User: How can a helical binder grip a site made mostly of beta strands, where small and hydrophobic side chains lie among charged ones? The target is a fluoroacetyl-CoA-specific thioesterase-like domain-containing protein from Thermotogota, and the design is an 84-residue minibinder.

Target: MTNLELLRGQSKTVERVVDESCLWNEDQEMAMFSYASTSGLSALVFHVAYEMIQPFLDENEVSVVIAADVRHISPVHVSERLAVGVKVIDIQDNRIKMRGVIMKGESKVLEMEFVRAVVSRNYLRRISIEKTT

Starting design: MEERTREFFENFSEEELEFLLSAMEIILVFYDDEDDAYRYVAEFWREYRRDRDVEDIDIEFVKGHSADELLELILLEYRRVRRR

Structure prediction before any mutation:
Amino acid sequence: MTNLELLRGQSKTVERVVDESCLWNEDQEMAMFSYASTSGLSALVFHVAYEMIQPFLDENEVSVVIAADVRHISPVHVSERLAVGVKVIDIQDNRIKMRGVIMKGESKVLEMEFVRAVVSRNYLRRISIEKTT
Amino acid sequence: MEERTREFFENFSEEELEFLLSAMEIILVFYDDEDDAYRYVAEFWREYRRDRDVEDIDIEFVKGHSADELLELILLEYRRVRRR
Repeated sequence: MTNLELLRGQSKTVERVVDESCLWNEDQEMAMFSYASTSGLSALVFHVAYEMIQPFLDENEVSVVIAADVRHISPVHVSERLAVGVKVIDIQDNRIKMRGVIMKGESKVLEMEFVRAVVSRNYLRRISIEKTT
Repeated sequence: MEERTREFFENFSEEELEFLLSAMEIILVFYDDEDDAYRYVAEFWREYRRDRDVEDIDIEFVKGHSADELLELILLEYRRVRRR
């Protein structure tokens, strides 16, 4: 937990290609147009944040998303190349409040604020085992 | 456009300029303090050079500009290349 302050103000900005895992296919007819879903784009942001945060954590720690407020502003398609950025806004206890933005060229595609909680891997493992027994 | 500026941009494709433009916009949205923005721009370009294996990127050129100046230079070049 003490290492979380090292994350304060940190950011990461990378290029990501929208792959088929992001396909909006809730509507079978519209799937042919290859739009990216809001949930798929959100996952891109969450994964970039995970990549930035995990090196600062202890081996027995993992961060998980527990809340997100997402605005999907403009459409993009599978195969498009996007800029994905995340920034740490605030840290309170084991909660990391973050901001995410996706852009294509001069256009904003998506913006979000989200919270990751740092938890014990052992705790998560214990909960999973208890539920299956 | 100055000779050093032209040399800096001569090897970037339209696609690369599009990404770089977007990335600079994101950094400027994230950091409203000029010193923080300047530092994270420098970090971004070092990582970009390393990750893309583009060894001829002139980091000293990058560090010679404010974040806002660099964004403007990239935007102008991106728009110029697109008009072709």

Advisor: It has to cover the nonpolar surface while finding partners for the polar groups it buries. Here the binder's second helix lies across the strands, with Phe19, Ile26 and Phe30 facing the target. All structures and binding outcomes that follow are computational estimates, and none has been measured.

User: What does Ser22Gly+Val29Phe do?

Advisor: This mutant is a better predicted binder and becomes the best design so far. Gly22 gives up serine's hydrogen bond to the backbone of target Gly105, but Phe29 rests on target Arg99 and Val101, where valine only grazed Arg99. Binder Leu21 also reaches target Gly105. A closer fit or the added ring could be responsible.

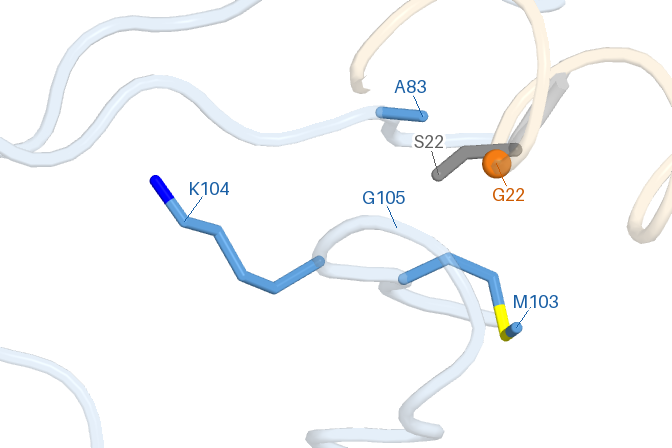
Ser22Gly near target Ala83, Met103 and Gly105, with the old side chain gray, the new orange and target residues blue. Throughout, dashed lines are the polar contacts of just the one model drawn; only those that persist from model to model count as bonds in the text.

User: And adding Glu15Asp+Phe19Trp+Phe29Leu+Tyr31Asn?

Advisor: That is computed to be strongly unfavorable. The shorter Asp15 loses the salt bridge to target Arg81, Trp19 misses target Val14, and Leu29 hardly reaches target Arg99 and Val101. Asn31 lacks tyrosine's hydrogen bonds to target Gly9 and Ser11. The blame may be shared.

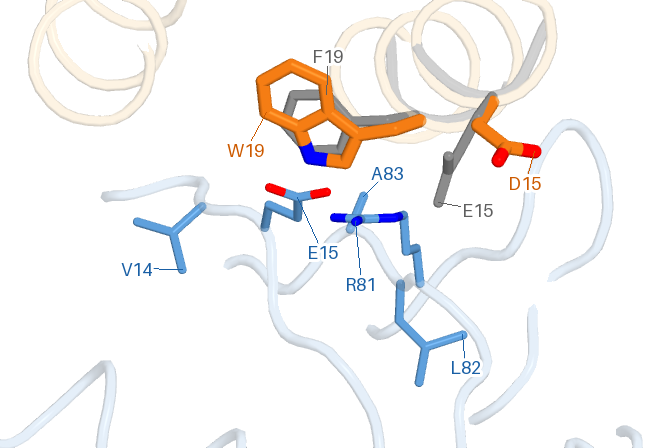
Phe19Trp and Glu15Asp beside target Val14, Glu15, Arg81 and Ala83.

User: How does Glu18Ala+Glu25Leu fare?

Advisor: It is a poorer predicted binder. Leu25 keeps contact with target Met103 and adds Glu106, which binder Leu75 leaves. Ala18 cannot form glutamate's salt bridge with target Lys104, probably the main cost.

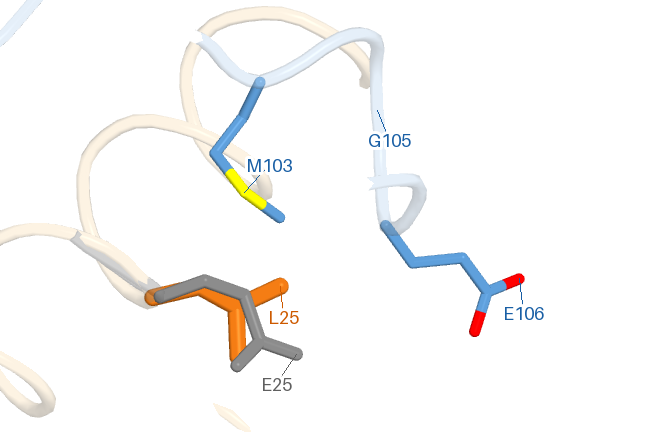
Glu25Leu beside target Met103, Gly105 and Glu106.

User: What about Leu21Pro+Phe44His?

Advisor: The pair is computed to be very unfavorable. Position 21 lets go of target Gly105 and Glu106, and position 44 of target Thr13. Binder Glu18 also loses target Lys104, perhaps because proline distorts their shared helix.

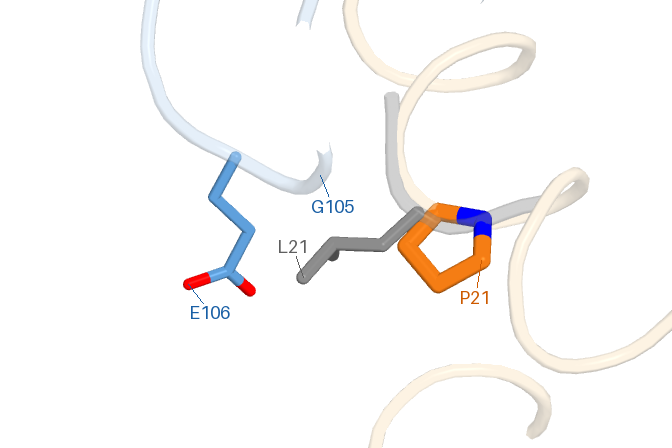
Leu21Pro near target Gly105 and Glu106.

User: Gly22Trp+Ala23Thr+Tyr31Arg+Arg52Trp?

Advisor: A much poorer predicted binder results, with no reliable bound arrangement. Gly22 and Ala23 sat close to target Ala83, so larger residues may not fit. The edits also remove Tyr31's hydrogen-bonding ring and Arg52's salt bridge to target Glu15.

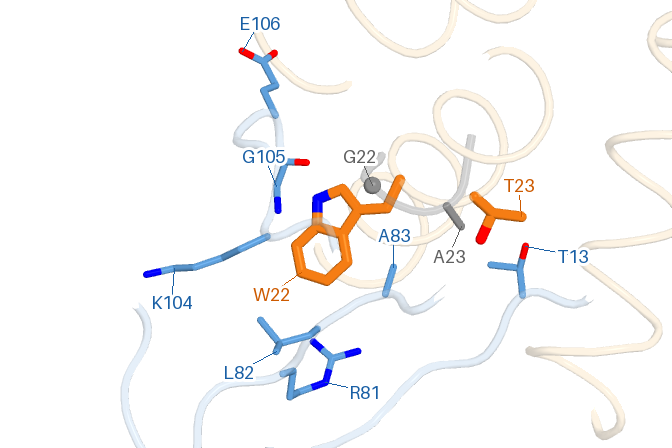
Gly22Trp and Ala23Thr near target Thr13, Ala83 and Gly105.

User: What happens with Ile26Trp+Phe29Trp+Tyr31Leu+Phe44Tyr?

Advisor: These are computed to be highly unfavorable, and the binder's placement becomes uncertain. Ile26 fitted among target Thr13, Ala83, Val84, Gly85, Val101 and Met103, where tryptophan could pry the helix away. Leu31 also lacks tyrosine's hydroxyl.

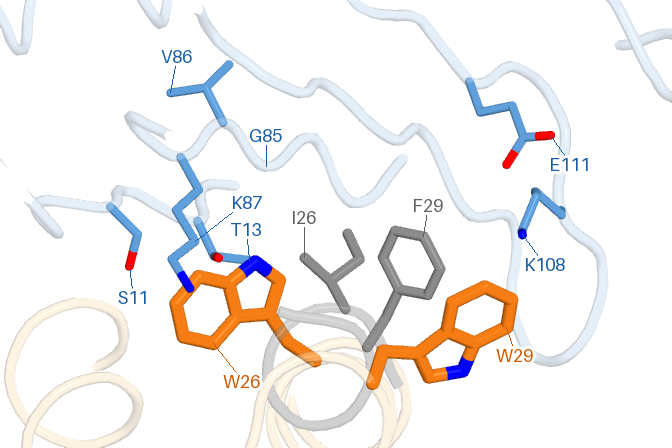
Ile26Trp and Phe29Trp overlaid on the earlier pose, near target Thr13, Gly85 and Lys108.

User: And Glu18Ser+Leu21Lys+Tyr40Glu+Val81Ile?

Advisor: This mutant is a far poorer predicted binder. Ser18 loses target Lys104, Lys21 only brushes target Gly105 and Glu106, and binder Leu75 and Arg79 disengage from that glutamate. Positions 40 and 81 contributed little contact, so the loosened hold on the target loop is the likelier cause.

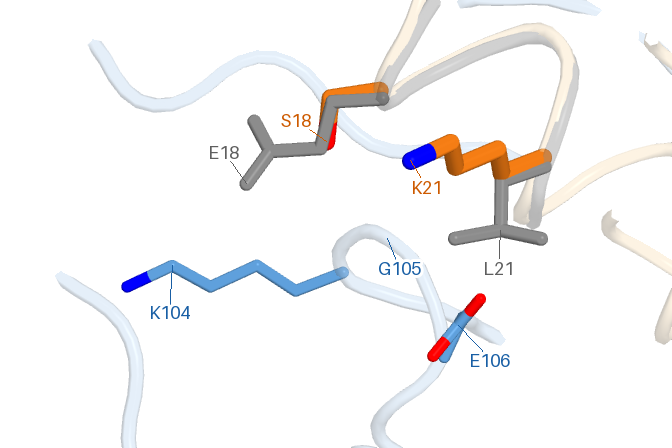
Glu18Ser and Leu21Lys beside target Lys104, Gly105 and Glu106.

User: What does Ala23Gly+Glu25Leu+Phe29Glu+Glu43Lys do?

Advisor: It is computed to be favorable, and all four edits join the best design so far. Glu29 trades ring packing on target Val101 for salt bridges with target Arg99 and Lys108, despite nearby Glu111. Position 43, previously unengaged, now hydrogen-bonds to the backbone of target Ser11, as does binder Tyr31. Gly23 and Leu25 touch what their predecessors did. The new polar pairings plausibly explain the gain, though no edit is isolated.

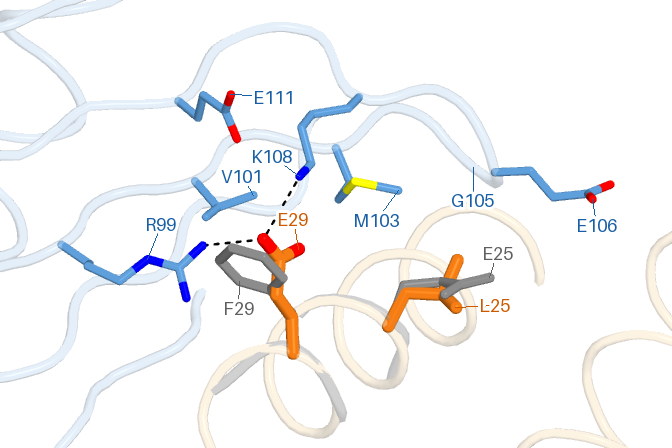
Phe29Glu and Glu25Leu near target Arg99, Met103, Lys108 and Glu111.

User: From there, Glu18Asp+Ile26Arg+Glu29Gln+Phe44Leu?

Advisor: The mutant is a much poorer predicted binder and has no dependable pose. Arg26 would push a charge into the largely nonpolar patch that isoleucine covered, while neutral Gln29 cannot keep the salt bridges to target Arg99 and Lys108.

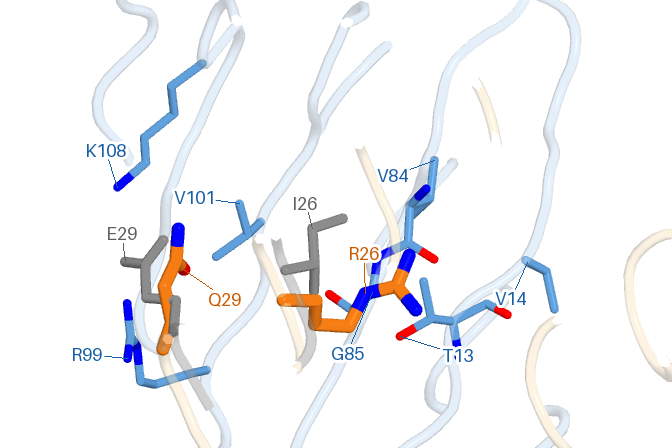
Ile26Arg and Glu29Gln overlaid on the earlier pose, near target Gly85, Arg99, Val101 and Lys108.

User: What about Glu15Arg+Gly64Thr?

Advisor: Predicted binding is essentially unchanged, and neither edit is kept. Arg15 still lies against target Arg81, with like charges replacing the salt bridge, which suggests that this pairing matters little. Position 64 stays off the target.

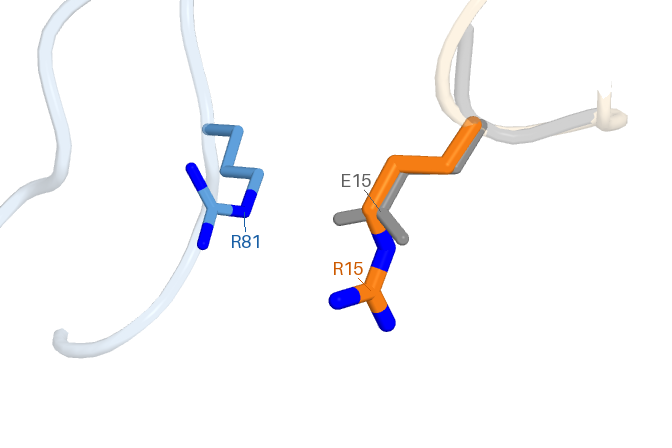
Glu15Arg beside target Arg81.

User: Phe19Trp+Gly22Asp?

Advisor: Together they are computed to be strongly unfavorable, leaving no trustworthy pose. Tryptophan may overfill phenylalanine's place on target Val14, Glu15 and Ala83, and Asp22 would put a carboxylate against target Ala83 and Met103.

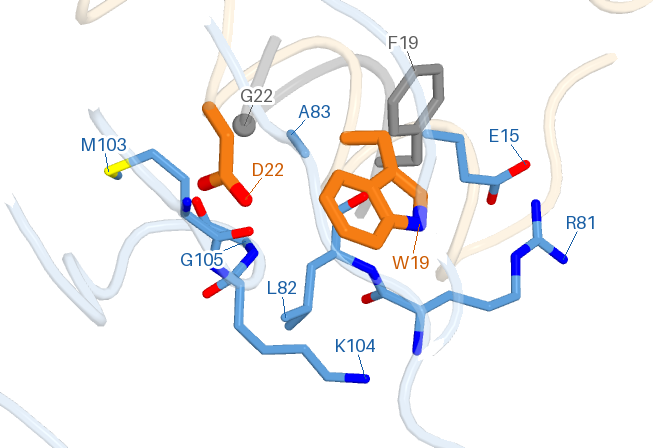
Phe19Trp and Gly22Asp overlaid on the earlier pose, near target Glu15, Ala83 and Met103.

User: How about Glu15Arg+Phe19Tyr?

Advisor: This is a far poorer predicted binder. Since Arg15 was tolerated before, suspicion falls on Tyr19. It touches the same target residues as phenylalanine, but its hydroxyl may shift the helix: binder Glu18 loses its salt bridge, and binder Phe30 and Tyr31 loosen at target Ser11.

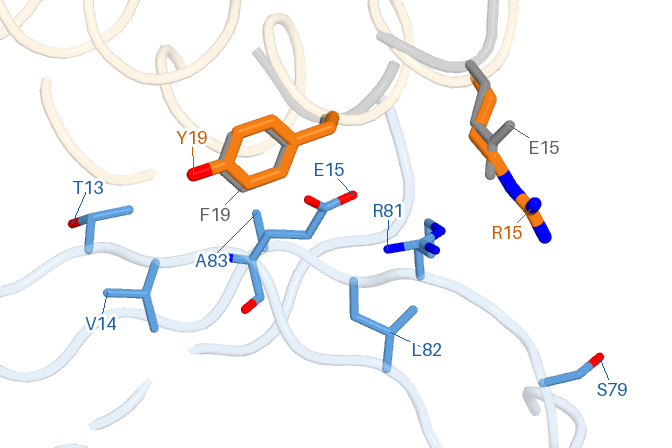
Phe19Tyr and Glu15Arg near target Val14, Glu15, Arg81 and Ala83.

User: And Trp45Phe+Arg83Ala?

Advisor: The pair is computed to be about neutral and is not carried forward. Neither binder position holds the target before or after.

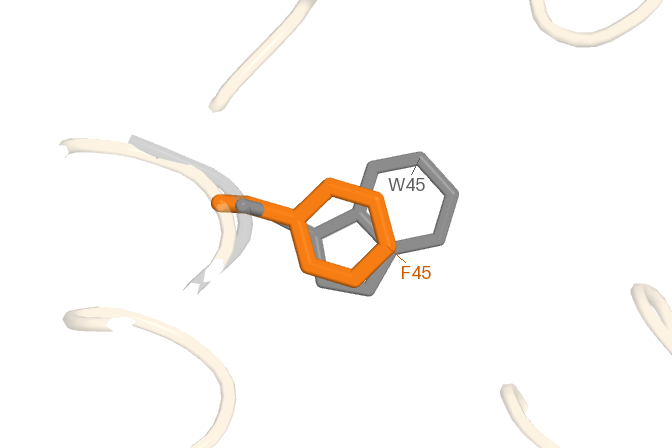
Trp45Phe, with no target residue close enough to draw.

User: What does Phe19Ile+Leu21Ala do?

Advisor: It makes a much poorer predicted binder. Ile19 leaves target Val14 and Ala83 for Arg81 and Leu82, and Ala21 scarcely reaches target Gly105. Binder Glu18's salt bridge goes too. Fresh contacts elsewhere, such as binder Ile27 on target Thr13, apparently do not compensate.

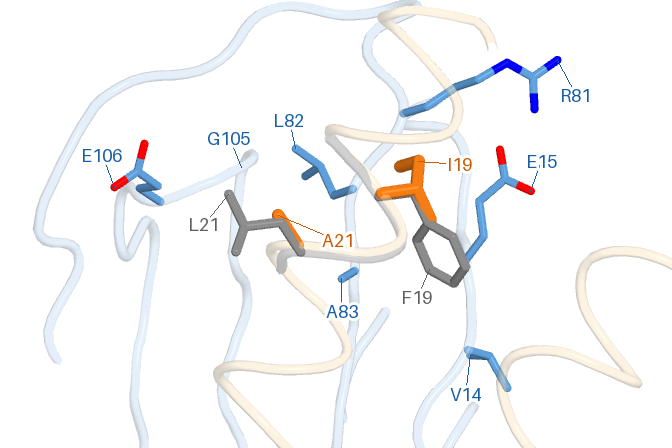
Phe19Ile and Leu21Ala near target Val14, Arg81, Ala83 and Gly105.

User: Glu18Tyr+Gly23Tyr?

Advisor: These edits are computed to be very unfavorable. Tyr18 exchanges the salt bridge with target Lys104 for a hydrogen bond to its backbone. Tyr23 presses on target Thr13 and may lift the helix, since binder Tyr31 loses its hydrogen bonds to the backbone of target Gly9 and Ser11.

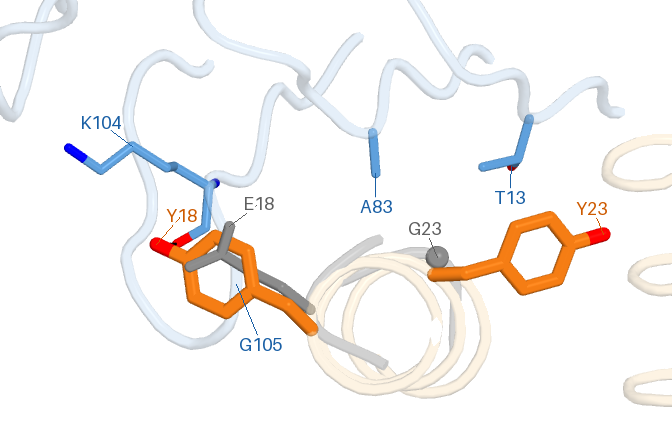
Glu18Tyr and Gly23Tyr beside target Thr13, Ala83, Lys104 and Gly105.

User: What happens with Glu15Leu+Phe19Tyr?

Advisor: Predicted binding is far poorer, with no convincing bound structure. Leu15 cannot pair with target Arg81, but that loss was tolerated earlier, so Tyr19 is again the stronger suspect.

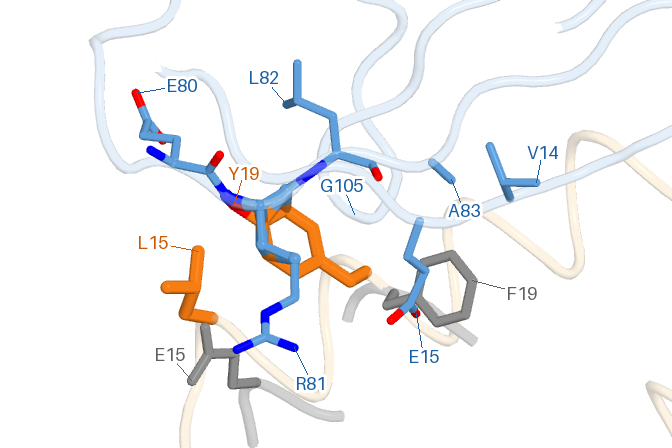
Phe19Tyr and Glu15Leu near target Val14, Glu15, Arg81 and Ala83.

User: And Leu21Tyr+Phe44Gly?

Advisor: The combination is computed to be highly unfavorable. Tyr21 keeps target Glu106 but loses Gly105, while Gly44 abandons target Thr13 and may destabilize its own helix. Binder Phe30 and Tyr31 also slacken at target Ser11.

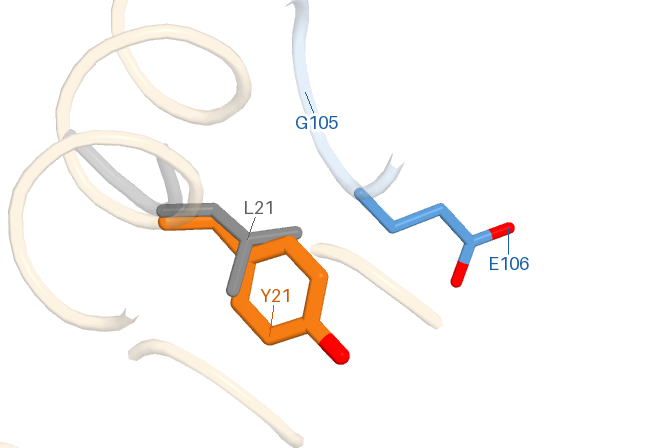
Leu21Tyr beside target Gly105 and Glu106.

User: How does Tyr31Ser+Tyr78His fare?

Advisor: It is a much poorer predicted binder. Serine keeps a hydroxyl but lacks the reach, losing the hydrogen bonds to target Gly9 and Ser11 and the packing on Lys87. Tyr78 only skimmed target Glu106, so position 31 probably matters more.

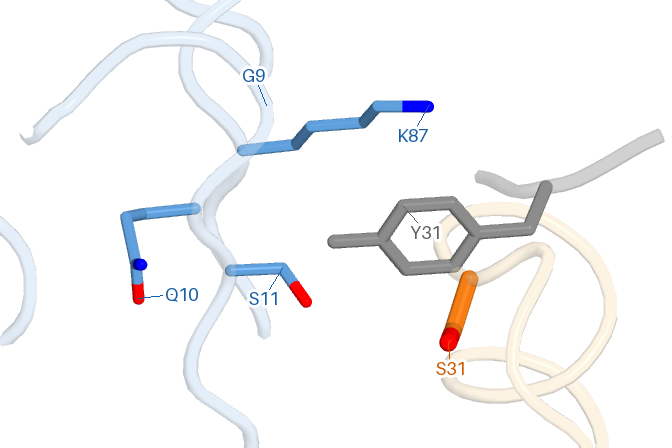
Tyr31Ser near target Gly9, Ser11 and Lys87.

User: What about Glu15Arg+Gly23Ala+Tyr40Glu+Val54Leu?

Advisor: Predicted binding stays about level, so these are not adopted. Arg15 again faces target Arg81, Ala23 touches as lightly as glycine, and Leu54 is off the interface. Glu40 swaps packing on target Gln10 for a hydrogen bond to Ser11, perhaps offsetting the contacts that binder Phe30 and Tyr31 lose there.

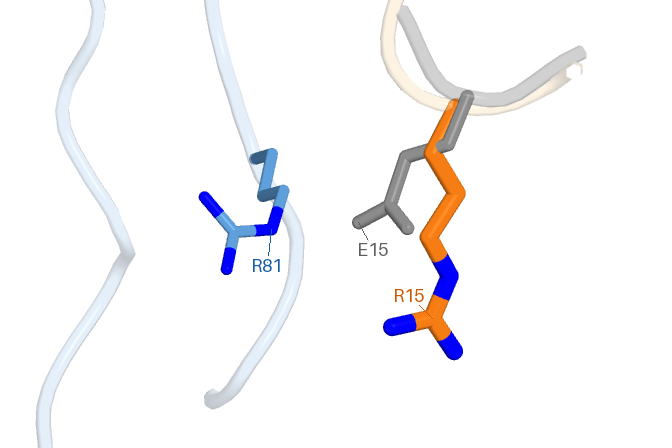
Glu15Arg near target Arg81.

User: Which design is best overall?

Advisor: The one carrying Ser22Gly+Ala23Gly+Glu25Leu+Val29Glu+Glu43Lys relative to the start. It is a far better predicted binder than the starting design, and its interface is modelled with confidence.

Final design: MEERTREFFENFSEEELEFLLGGMLIILEFYDDEDDAYRYVAKFWREYRRDRDVEDIDIEFVKGHSADELLELILLEYRRVRRR

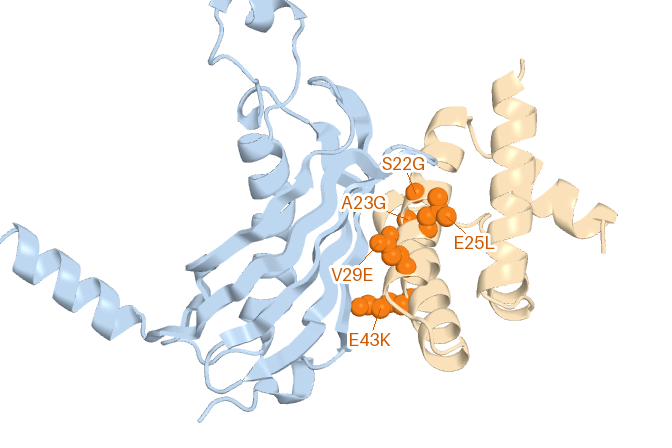
The final complex, with the target pale blue, the binder pale orange and side chains that differ from the start as orange spheres.

User: So what does this target want from a binder?

Advisor: The predictions favor a helix with a close-fitting hydrophobic face: Phe19 on target Val14 and Ala83, Ile26 over target Gly85, Val101 and Met103, and Phe30, never varied, reaching target Lys87. Binder Leu21 covers the target's Gly105 loop and Phe44 its Thr13, with glycine at binder position 22 and glycine or alanine at 23.

Around that core they favor Glu18 for target Lys104, Glu29 for target Arg99 and Lys108, and Tyr31 and Lys43 hydrogen-bonding around target Ser11. Binder positions 15 and 40 look more forgiving. Most edits came in groups, so individual roles remain inferences, but the predictions argue against bulk or charge at 22 and 26, large residues at 23, and replacing Glu18, Phe19, Leu21 or Tyr31, even with a similar side chain.